# Redesigning a minibinder for a hemerythrin-like protein

The target was a hemerythrin-like domain-containing protein from an Alphaproteobacteria bacterium.

Target sequence: MIDAEHAELVNILNDMTEGYRSKDIGHCKESWQLFCEKLEQHFDSEEKIMASFNYVKEEHNNCHQKILGQTLAVGRDCETLEDWRGCLYQIRDEILSQILRHDLHFAEHLIGIGYNEH

Starting binder sequence: SIESIRETAARRLPNATVEIESPRIVTADDPRSGVELLAIRDPGGDNLSLLLLRDDRLDYAYAPEASIDAFLQ

In silico complex, binder last:
Amino acid sequence: MIDAEHAELVNILNDMTEGYRSKDIGHCKESWQLFCEKLEQHFDSEEKIMASFNYVKEEHNNCHQKILGQTLAVGRDCETLEDWRGCLYQIRDEILSQILRHDLHFAEHLIGIGYNEH
Amino acid sequence: SIESIRETAARRLPNATVEIESPRIVTADDPRSGVELLAIRDPGGDNLSLLLLRDDRLDYAYAPEASIDAFLQ
Repeated sequence: MIDAEHAELVNILNDMTEGYRSKDIGHCKESWQLFCEKLEQHFDSEEKIMASFNYVKEEHNNCHQKILGQTLAVGRDCETLEDWRGCLYQIRDEILSQILRHDLHFAEHLIGIGYNEH
Repeated sequence: SIESIRETAARRLPNATVEIESPRIVTADDPRSGVELLAIRDPGGDNLSLLLLRDDRLDYAYAPEASIDAFLQ
């Protein structure tokens, strides 16, 4: 489930790279828009899972909003091909790893709550 | 094990930056290599989330530790 969503996000970034290599600004923008959409859907799925286990933590949900906000911000004002290269590299090199590490932290926290409540 | 993952990565990607995370974060090797592997162990499980950046391409897999050698080819 979550691993399939991660693979989708990765595939969108590779598609954005192809857009940049082809000098296709429109393709870069479309890939960025799709990445943001799928990232939001991914975080919504995680939050629904958390709610189903009666786990509610504002700090975790605030992290989702920060990561999504960063992703939206890096592409919002991009116009030139060079702007889109910067957007791609920031998402690929910084934001994606934050997403994956965040999901690990979530899984560790659930295990800790189950053990620590007893 | 972390040592087994590192040994396989060192053999297949001799100059890569490798980060391996299993409940705890491990530091990256040399970031100047241009090849990066992030391995995140599923808590309590045998699977890893593997993210490889090589030649400006990302490859992702969710797979057991035994699959790393094939993934890095």

The structures and outcomes described here are all computed predictions, and none has been tested in the lab.

## Round 1: L38I/P64S

Consider L38I/P64S, which was predicted to weaken binding sharply. On strand 3 of the binder, L38 had only grazed the target's S97, L100 and R101, while P64 on strand 5 had no lasting contact. The variant could not be placed reliably on the target. Such sparse contacts did not explain the loss, and the starting sequence remained the working design.

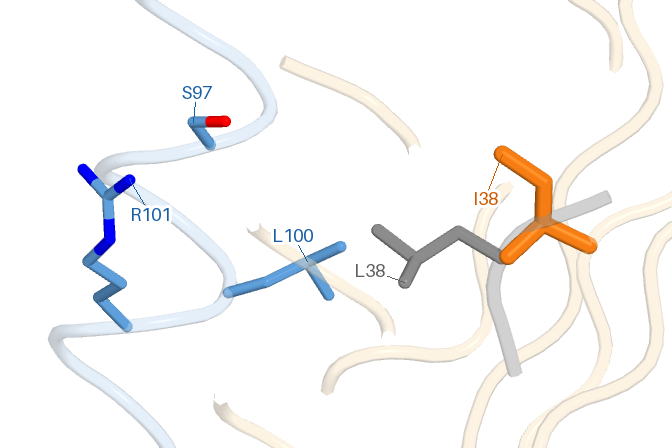
L38I near target residues S97, L100 and R101, with the old side chain in gray, the new one in orange and the target's residues in blue. The close-ups each come from a single predicted structure, whose polar contacts are dashed; some don't hold up in repeat predictions, and the text doesn't count them.

## Round 2: L53K/Y62S

The binder bearing L53K/Y62S was predicted to engage the target far more tightly, and it became the working design. On strand 4, L53 had rested against the target's R92. Lysine kept that contact and added a salt bridge to the neighboring D93, perhaps offsetting the repulsion from the arginine. On strand 5, S62 met the target's D3 as the tyrosine had.

Elsewhere, the binder's R24 gained contact with the target's L104 and a salt bridge to E108. Binder D56 formed a hydrogen bond to target Y89, while binder D55 lost its backbone hydrogen bond to target R21. Neither substitution could be credited alone.

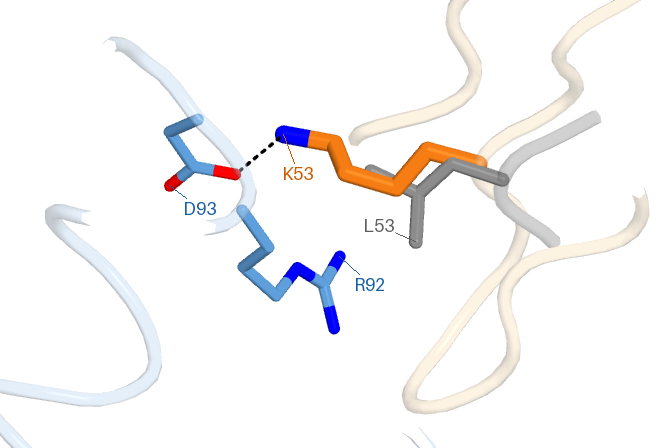
L53K beside the target's R92 and D93.

## Round 3: L58T/Y60F

For L58T/Y60F, the predicted binding outlook was much worse than for the working design. On strand 5, L58 had nestled against the target's V10, L13 and R92, with a backbone hydrogen bond to N14. Binder Y60 had covered the target's H6, A7, V10 and L100 and hydrogen-bonded to H6. No dependable binding arrangement emerged afterward, possibly because threonine offered less nonpolar surface, phenylalanine lacked the hydroxyl, or both.

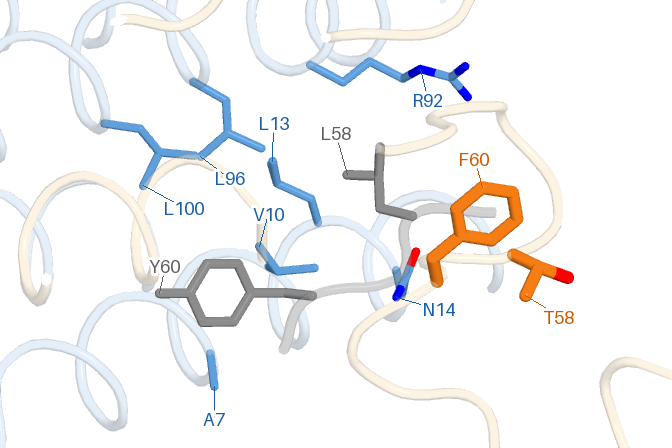
L58T/Y60F laid onto the earlier design's pose, with target residues A7, V10, L13, N14, R92, L96 and L100.

## Round 4: P43R/K53E/L58F

The P43R/K53E/L58F variant was expected to leave the binder far less able to bind, and its position on the target was uncertain. The binder's loop residue P43 had lain against the target's L104, A107, E108 and I111, where a long, charged arginine may have fitted poorly. K53E put a negative charge where lysine had paired with the target's D93, and L58F added bulk near its V10 and L13. Any of these could have contributed.

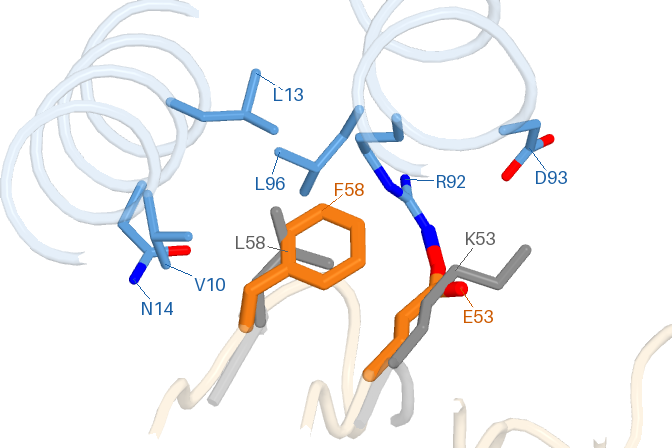
K53E/L58F with the target's V10, L13, N14, R92, D93 and L96.

## Round 5: P23D/K53L/S62Y

With P23D/K53L/S62Y, the computed outcome was a tighter binder, which became the new working design. Two substitutions undid round 2, leaving P23D as the only difference from the start. The restored L53 leaned on the target's R92, giving up the salt bridge to D93 but also removing a close pairing of positive charges. Y62 still met target D3, and binder D56 lost its hydrogen bond to target Y89.

Loop position 23 had no persistent target contact just before or after this change, so the contacts offered no clear reason for the gain.

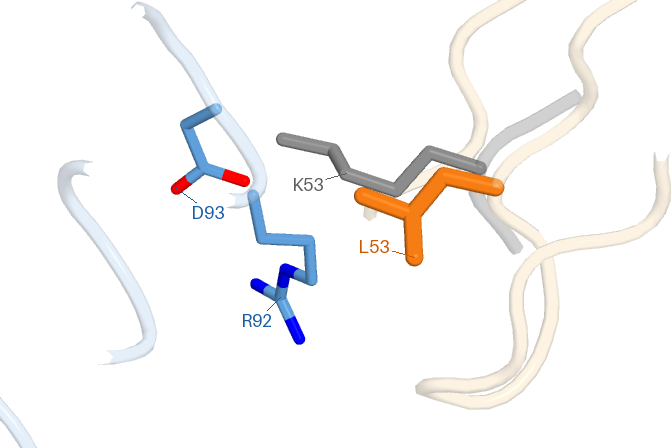
K53L next to target residues R92 and D93.

## Round 6: D55E/Y60L

Next came D55E/Y60L, which tended to worsen predicted binding. Binder D55 had only brushed the target's R21, and E55 made a backbone hydrogen bond to it. L60 touched the target's I2, H6 and V10, but lost the tyrosine's hydrogen bond to H6 and its contact with A7. Binder Y62 also came away from target D3. The losses along strand 5 plausibly outweighed the new bond in the loop.

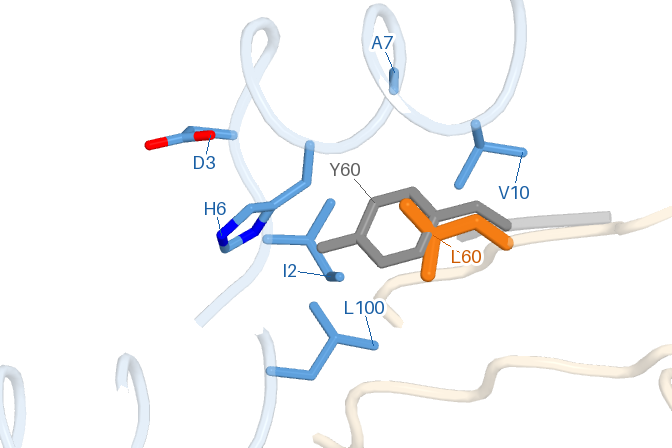
Y60L among the target's I2, D3, H6, A7, V10 and L100.

## Round 7: P43I/L53K

The binder carrying P43I/L53K was modelled as holding the target far less tightly than the working design. I43 reached the same target residues as proline had: L104, A107, E108 and I111. K53 lay against target R92, this time with no salt bridge to D93. Binder D56 regained its hydrogen bond to target Y89, but binder R24 lost its salt bridge to target E108. The missing charge pairs may explain why lysine fared so differently here than in round 2.

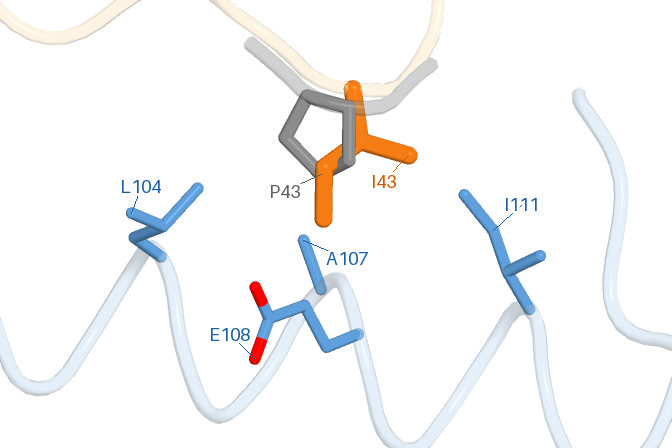
P43I with target residues L104, A107, E108 and I111.

## Round 8: E21F/D56T/L58K

The computed outlook for E21F/D56T/L58K was strongly negative, with no trustworthy placement of the binder. E21 on strand 1 and D56 in a loop had formed salt bridges with the target's R101 and R92, respectively, and both lost their charge. L58K also brought a positive charge to the site lined by the target's V10, L13 and R92, probably a poor match for nonpolar side chains and an arginine.

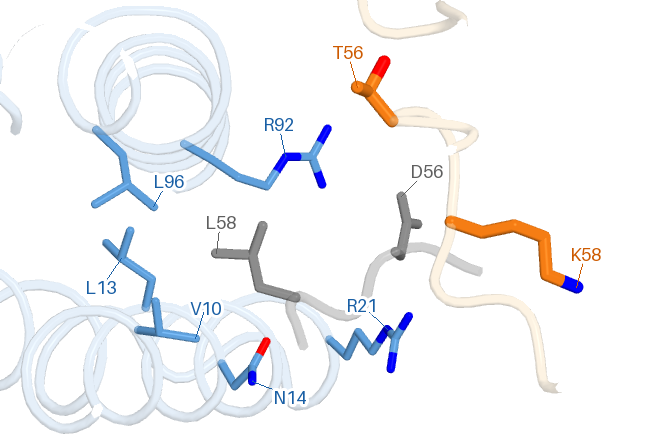
D56T/L58K superimposed on the earlier design's pose, with the target's V10, L13, N14, R21, R92 and L96.

## Round 9: P43D/L58T/Y60F

P43D/L58T/Y60F was predicted to leave the binder much less able to bind. Of the proline's target contacts, D43 kept only I111, perhaps because the nearby E108 repelled it. T58 retained the target's V10, L13 and the backbone bond to N14, but no longer reached R92. F60 kept the tyrosine's packing and added target L100, while losing the hydrogen bond to H6. The damage could not be assigned to any one site.

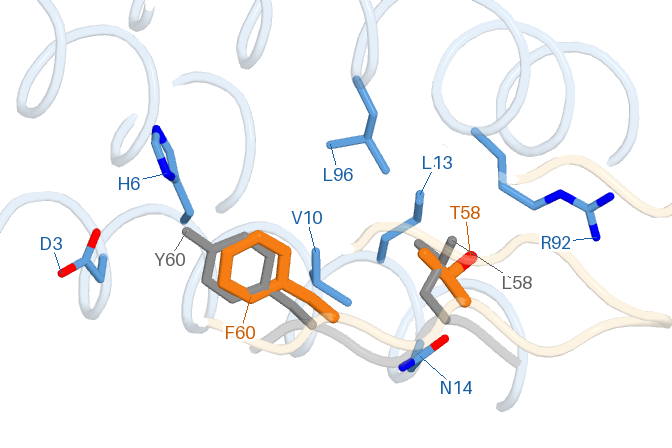
L58T/Y60F alongside target residues D3, H6, V10, L13, N14, R92 and L96.

## Round 10: E21D/Y62F

E21D/Y62F came out about level with the working design in predicted binding and was not carried forward. The shorter D21 still formed a salt bridge with the target's R101, F62 still rested on target D3, and binder L58 picked up a contact with target L96. These conservative changes suggested that neither the extra length at position 21 nor the hydroxyl at 62 was essential.

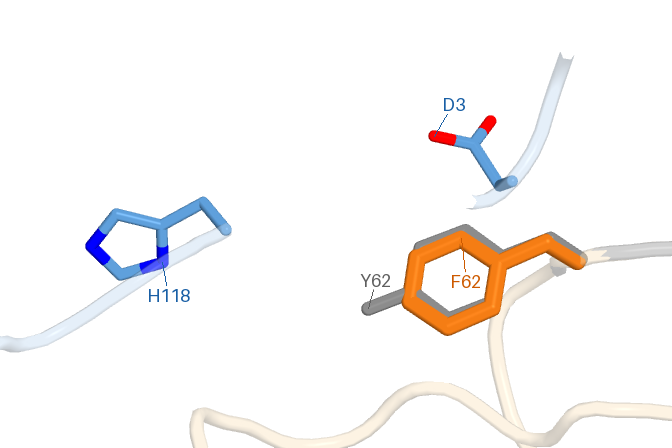
Y62F with the target's D3 and H118.

## Round 11: E21Q/R24A/D56E

Take E21Q/R24A/D56E, which greatly weakened predicted binding. Neutral Q21 lost the salt bridge to the target's R101, and the small A24 gave up both the contact with target L104 and the bridge to E108. Although E56 kept its charge, it only skimmed the target's R21 and R92, no longer pairing with the latter. The whole binder shifted, consistent with these charge pairs helping to position it.

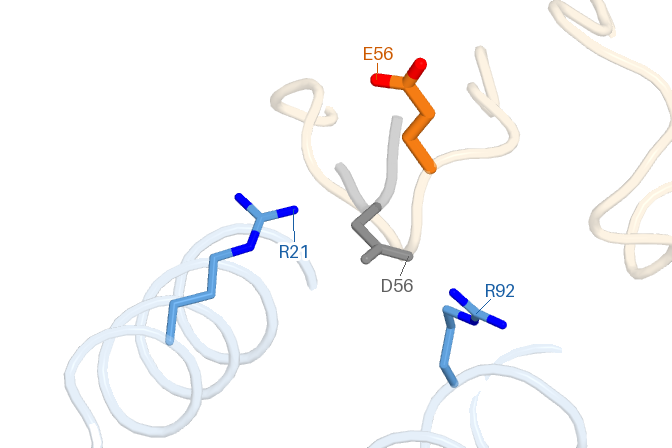
D56E near target residues R21 and R92.

## Round 12: I40S/L58S

The binder with I40S/L58S was expected to engage the target less tightly than the working design. On strand 3, I40 had pressed against the target's L100 and L104, whereas serine made no stable contact. S58 kept only the backbone hydrogen bond to target N14. The salt bridge to target R92 passed from binder D56 to D55, and binder Y60 gained contact with target D3. These adjustments apparently could not replace the lost hydrophobic packing.

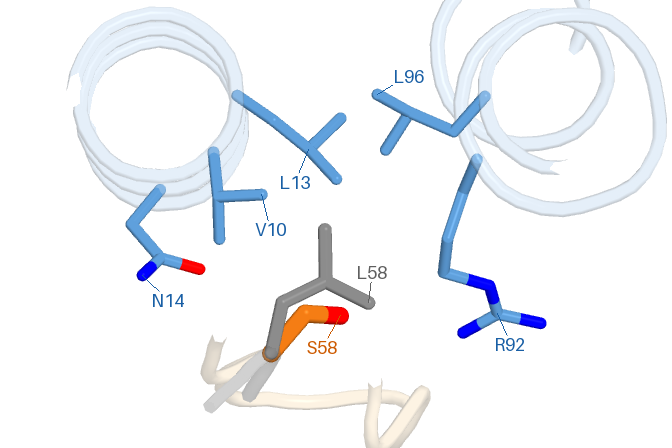
L58S facing the target's V10, L13, N14, R92 and L96.

## Round 13: I25F/T27W

For I25F/T27W, the modelled binding outlook was far poorer. On strand 2, I25 had touched the target's L104, but phenylalanine lay against R101 instead. T27 had been at the fringe of that same arginine, and tryptophan found no consistent partner. The larger rings thus seemed to add little useful interface while costing a nonpolar contact.

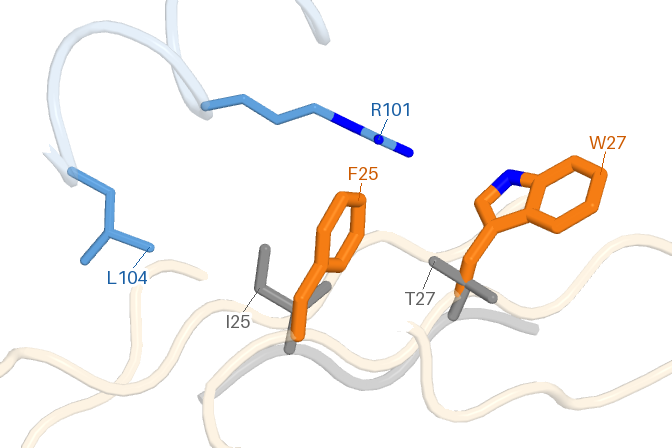
I25F/T27W with target residues R101 and L104.

## Round 14: D46P/L53N/S67D

The D46P/L53N/S67D variant was predicted to be far less capable of binding. Polar N53 made only glancing contact with the target's R92 and D93, where leucine had sat against R92. Binder positions 46, in a loop, and 67, on helix 2, had no regular target contact in either design. Lost packing may have mattered, though effects on the binder's own fold could not be excluded.

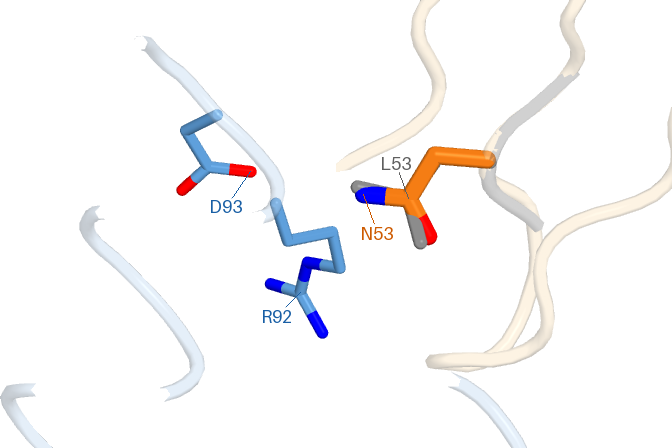
L53N beside the target's R92 and D93.

## Round 15: L51M/R57L

For L51M/R57L, computed binding was roughly on par with the working design, which was kept. On strand 4, methionine covered the target's L96 and L100 as leucine had, a reasonable exchange of similarly sized nonpolar residues. On strand 5, R57 had hardly reached the target's N14, while leucine settled against N14 and T17. That added contact brought no evident net gain.

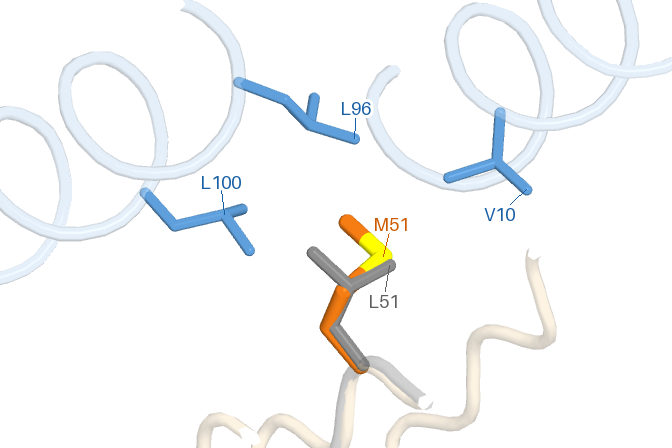
L51M with target residues V10, L96 and L100.

## Round 16: L53S/R57D/L58F

Consider L53S/R57D/L58F, which made predicted binding much worse. S53 traded packing against the target's R92 for a hydrogen bond to it, and D57 formed a salt bridge with target R21. F58 kept the leucine's contacts and added target L96, while binder L38 lost touch with target S97. The contacts did not readily explain so large a drop, although the bulkier ring may have strained the fit.

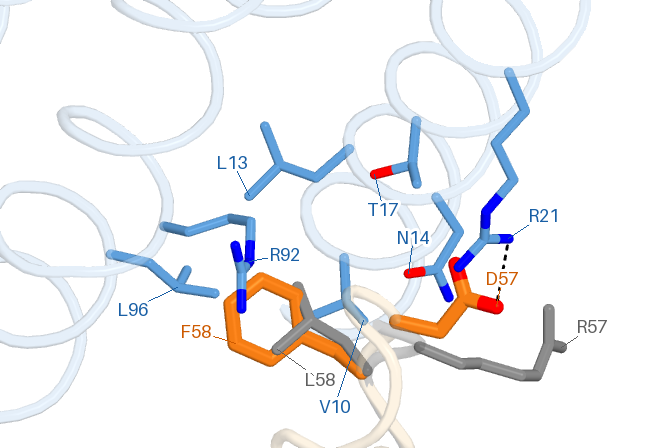
R57D/L58F among the target's V10, L13, N14, T17, R21, R92 and L96.

## Round 17: P43R/D55E/D56I

The binder bearing P43R/D55E/D56I was predicted to hold the target far more loosely than the working design, and no reliable complex emerged. Arginine again replaced the compact proline that had fitted against the target's L104, A107, E108 and I111. D56I removed the acid paired with target R92, while D55E altered a residue only marginally in touch with target R21. The first two were plausible causes, but neither was tried alone.

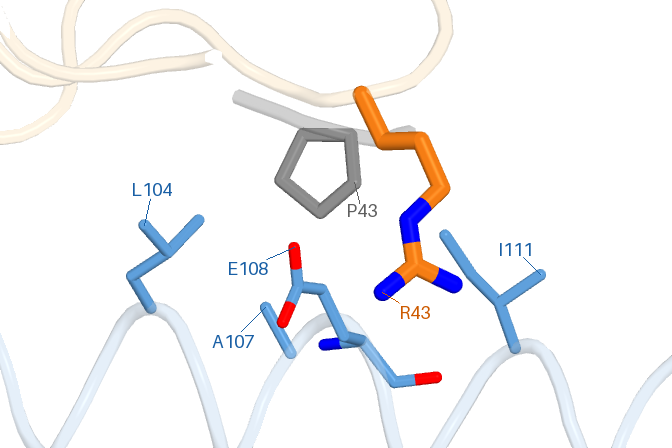
P43R laid onto the earlier design's pose, with target residues L104, A107, E108 and I111.

## The final design: P23D

The best design overall was the one from round 5.

Final binder sequence: SIESIRETAARRLPNATVEIESDRIVTADDPRSGVELLAIRDPGGDNLSLLLLRDDRLDYAYAPEASIDAFLQ

It differed from the start only by P23D, yet was predicted to bind far better. The original proline had touched the target's E108, while D23 made no sustained contact, so the benefit was probably indirect. The changed loop may have helped binder R24 reach the target's L104 and E108, although those contacts also appeared in round 2 with proline still present.

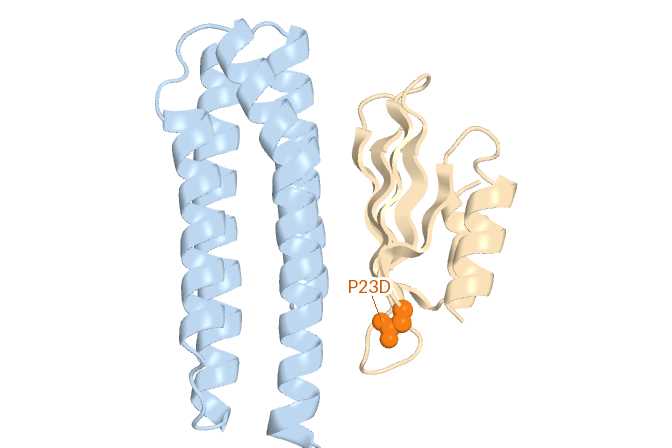
The whole final complex, with the target in pale blue, the binder in pale orange and the P23D side chain as orange spheres.

## What this target wants from a binder

The predictions favored medium-sized nonpolar side chains laid against the target's helices: binder L58 against target V10, L13 and R92, and binder I25, L38, I40 and L51 across the patch formed by target L96, S97, L100 and L104. They also favored P43 near the target's A107 and I111, and Y60 for its ring and its hydrogen bond to target H6.

Around that core, the preferred design paired binder E21, D56 and R24 with target R101, R92 and E108, respectively, and carried aspartate at 23. Binder position 53 did well as leucine, or as lysine when it reached target D93. E21D/Y62F and L51M/R57L appeared to be tolerated.

Every variant that replaced P43, D56, L58 or Y60 was predicted to bind worse, as was the one with bulky aromatics on strand 2. Because those substitutions came in groups, their individual costs remained uncertain. Taken together, the predictions argued against removing the salt bridges, making the core polar, or enlarging side chains merely to add contacts.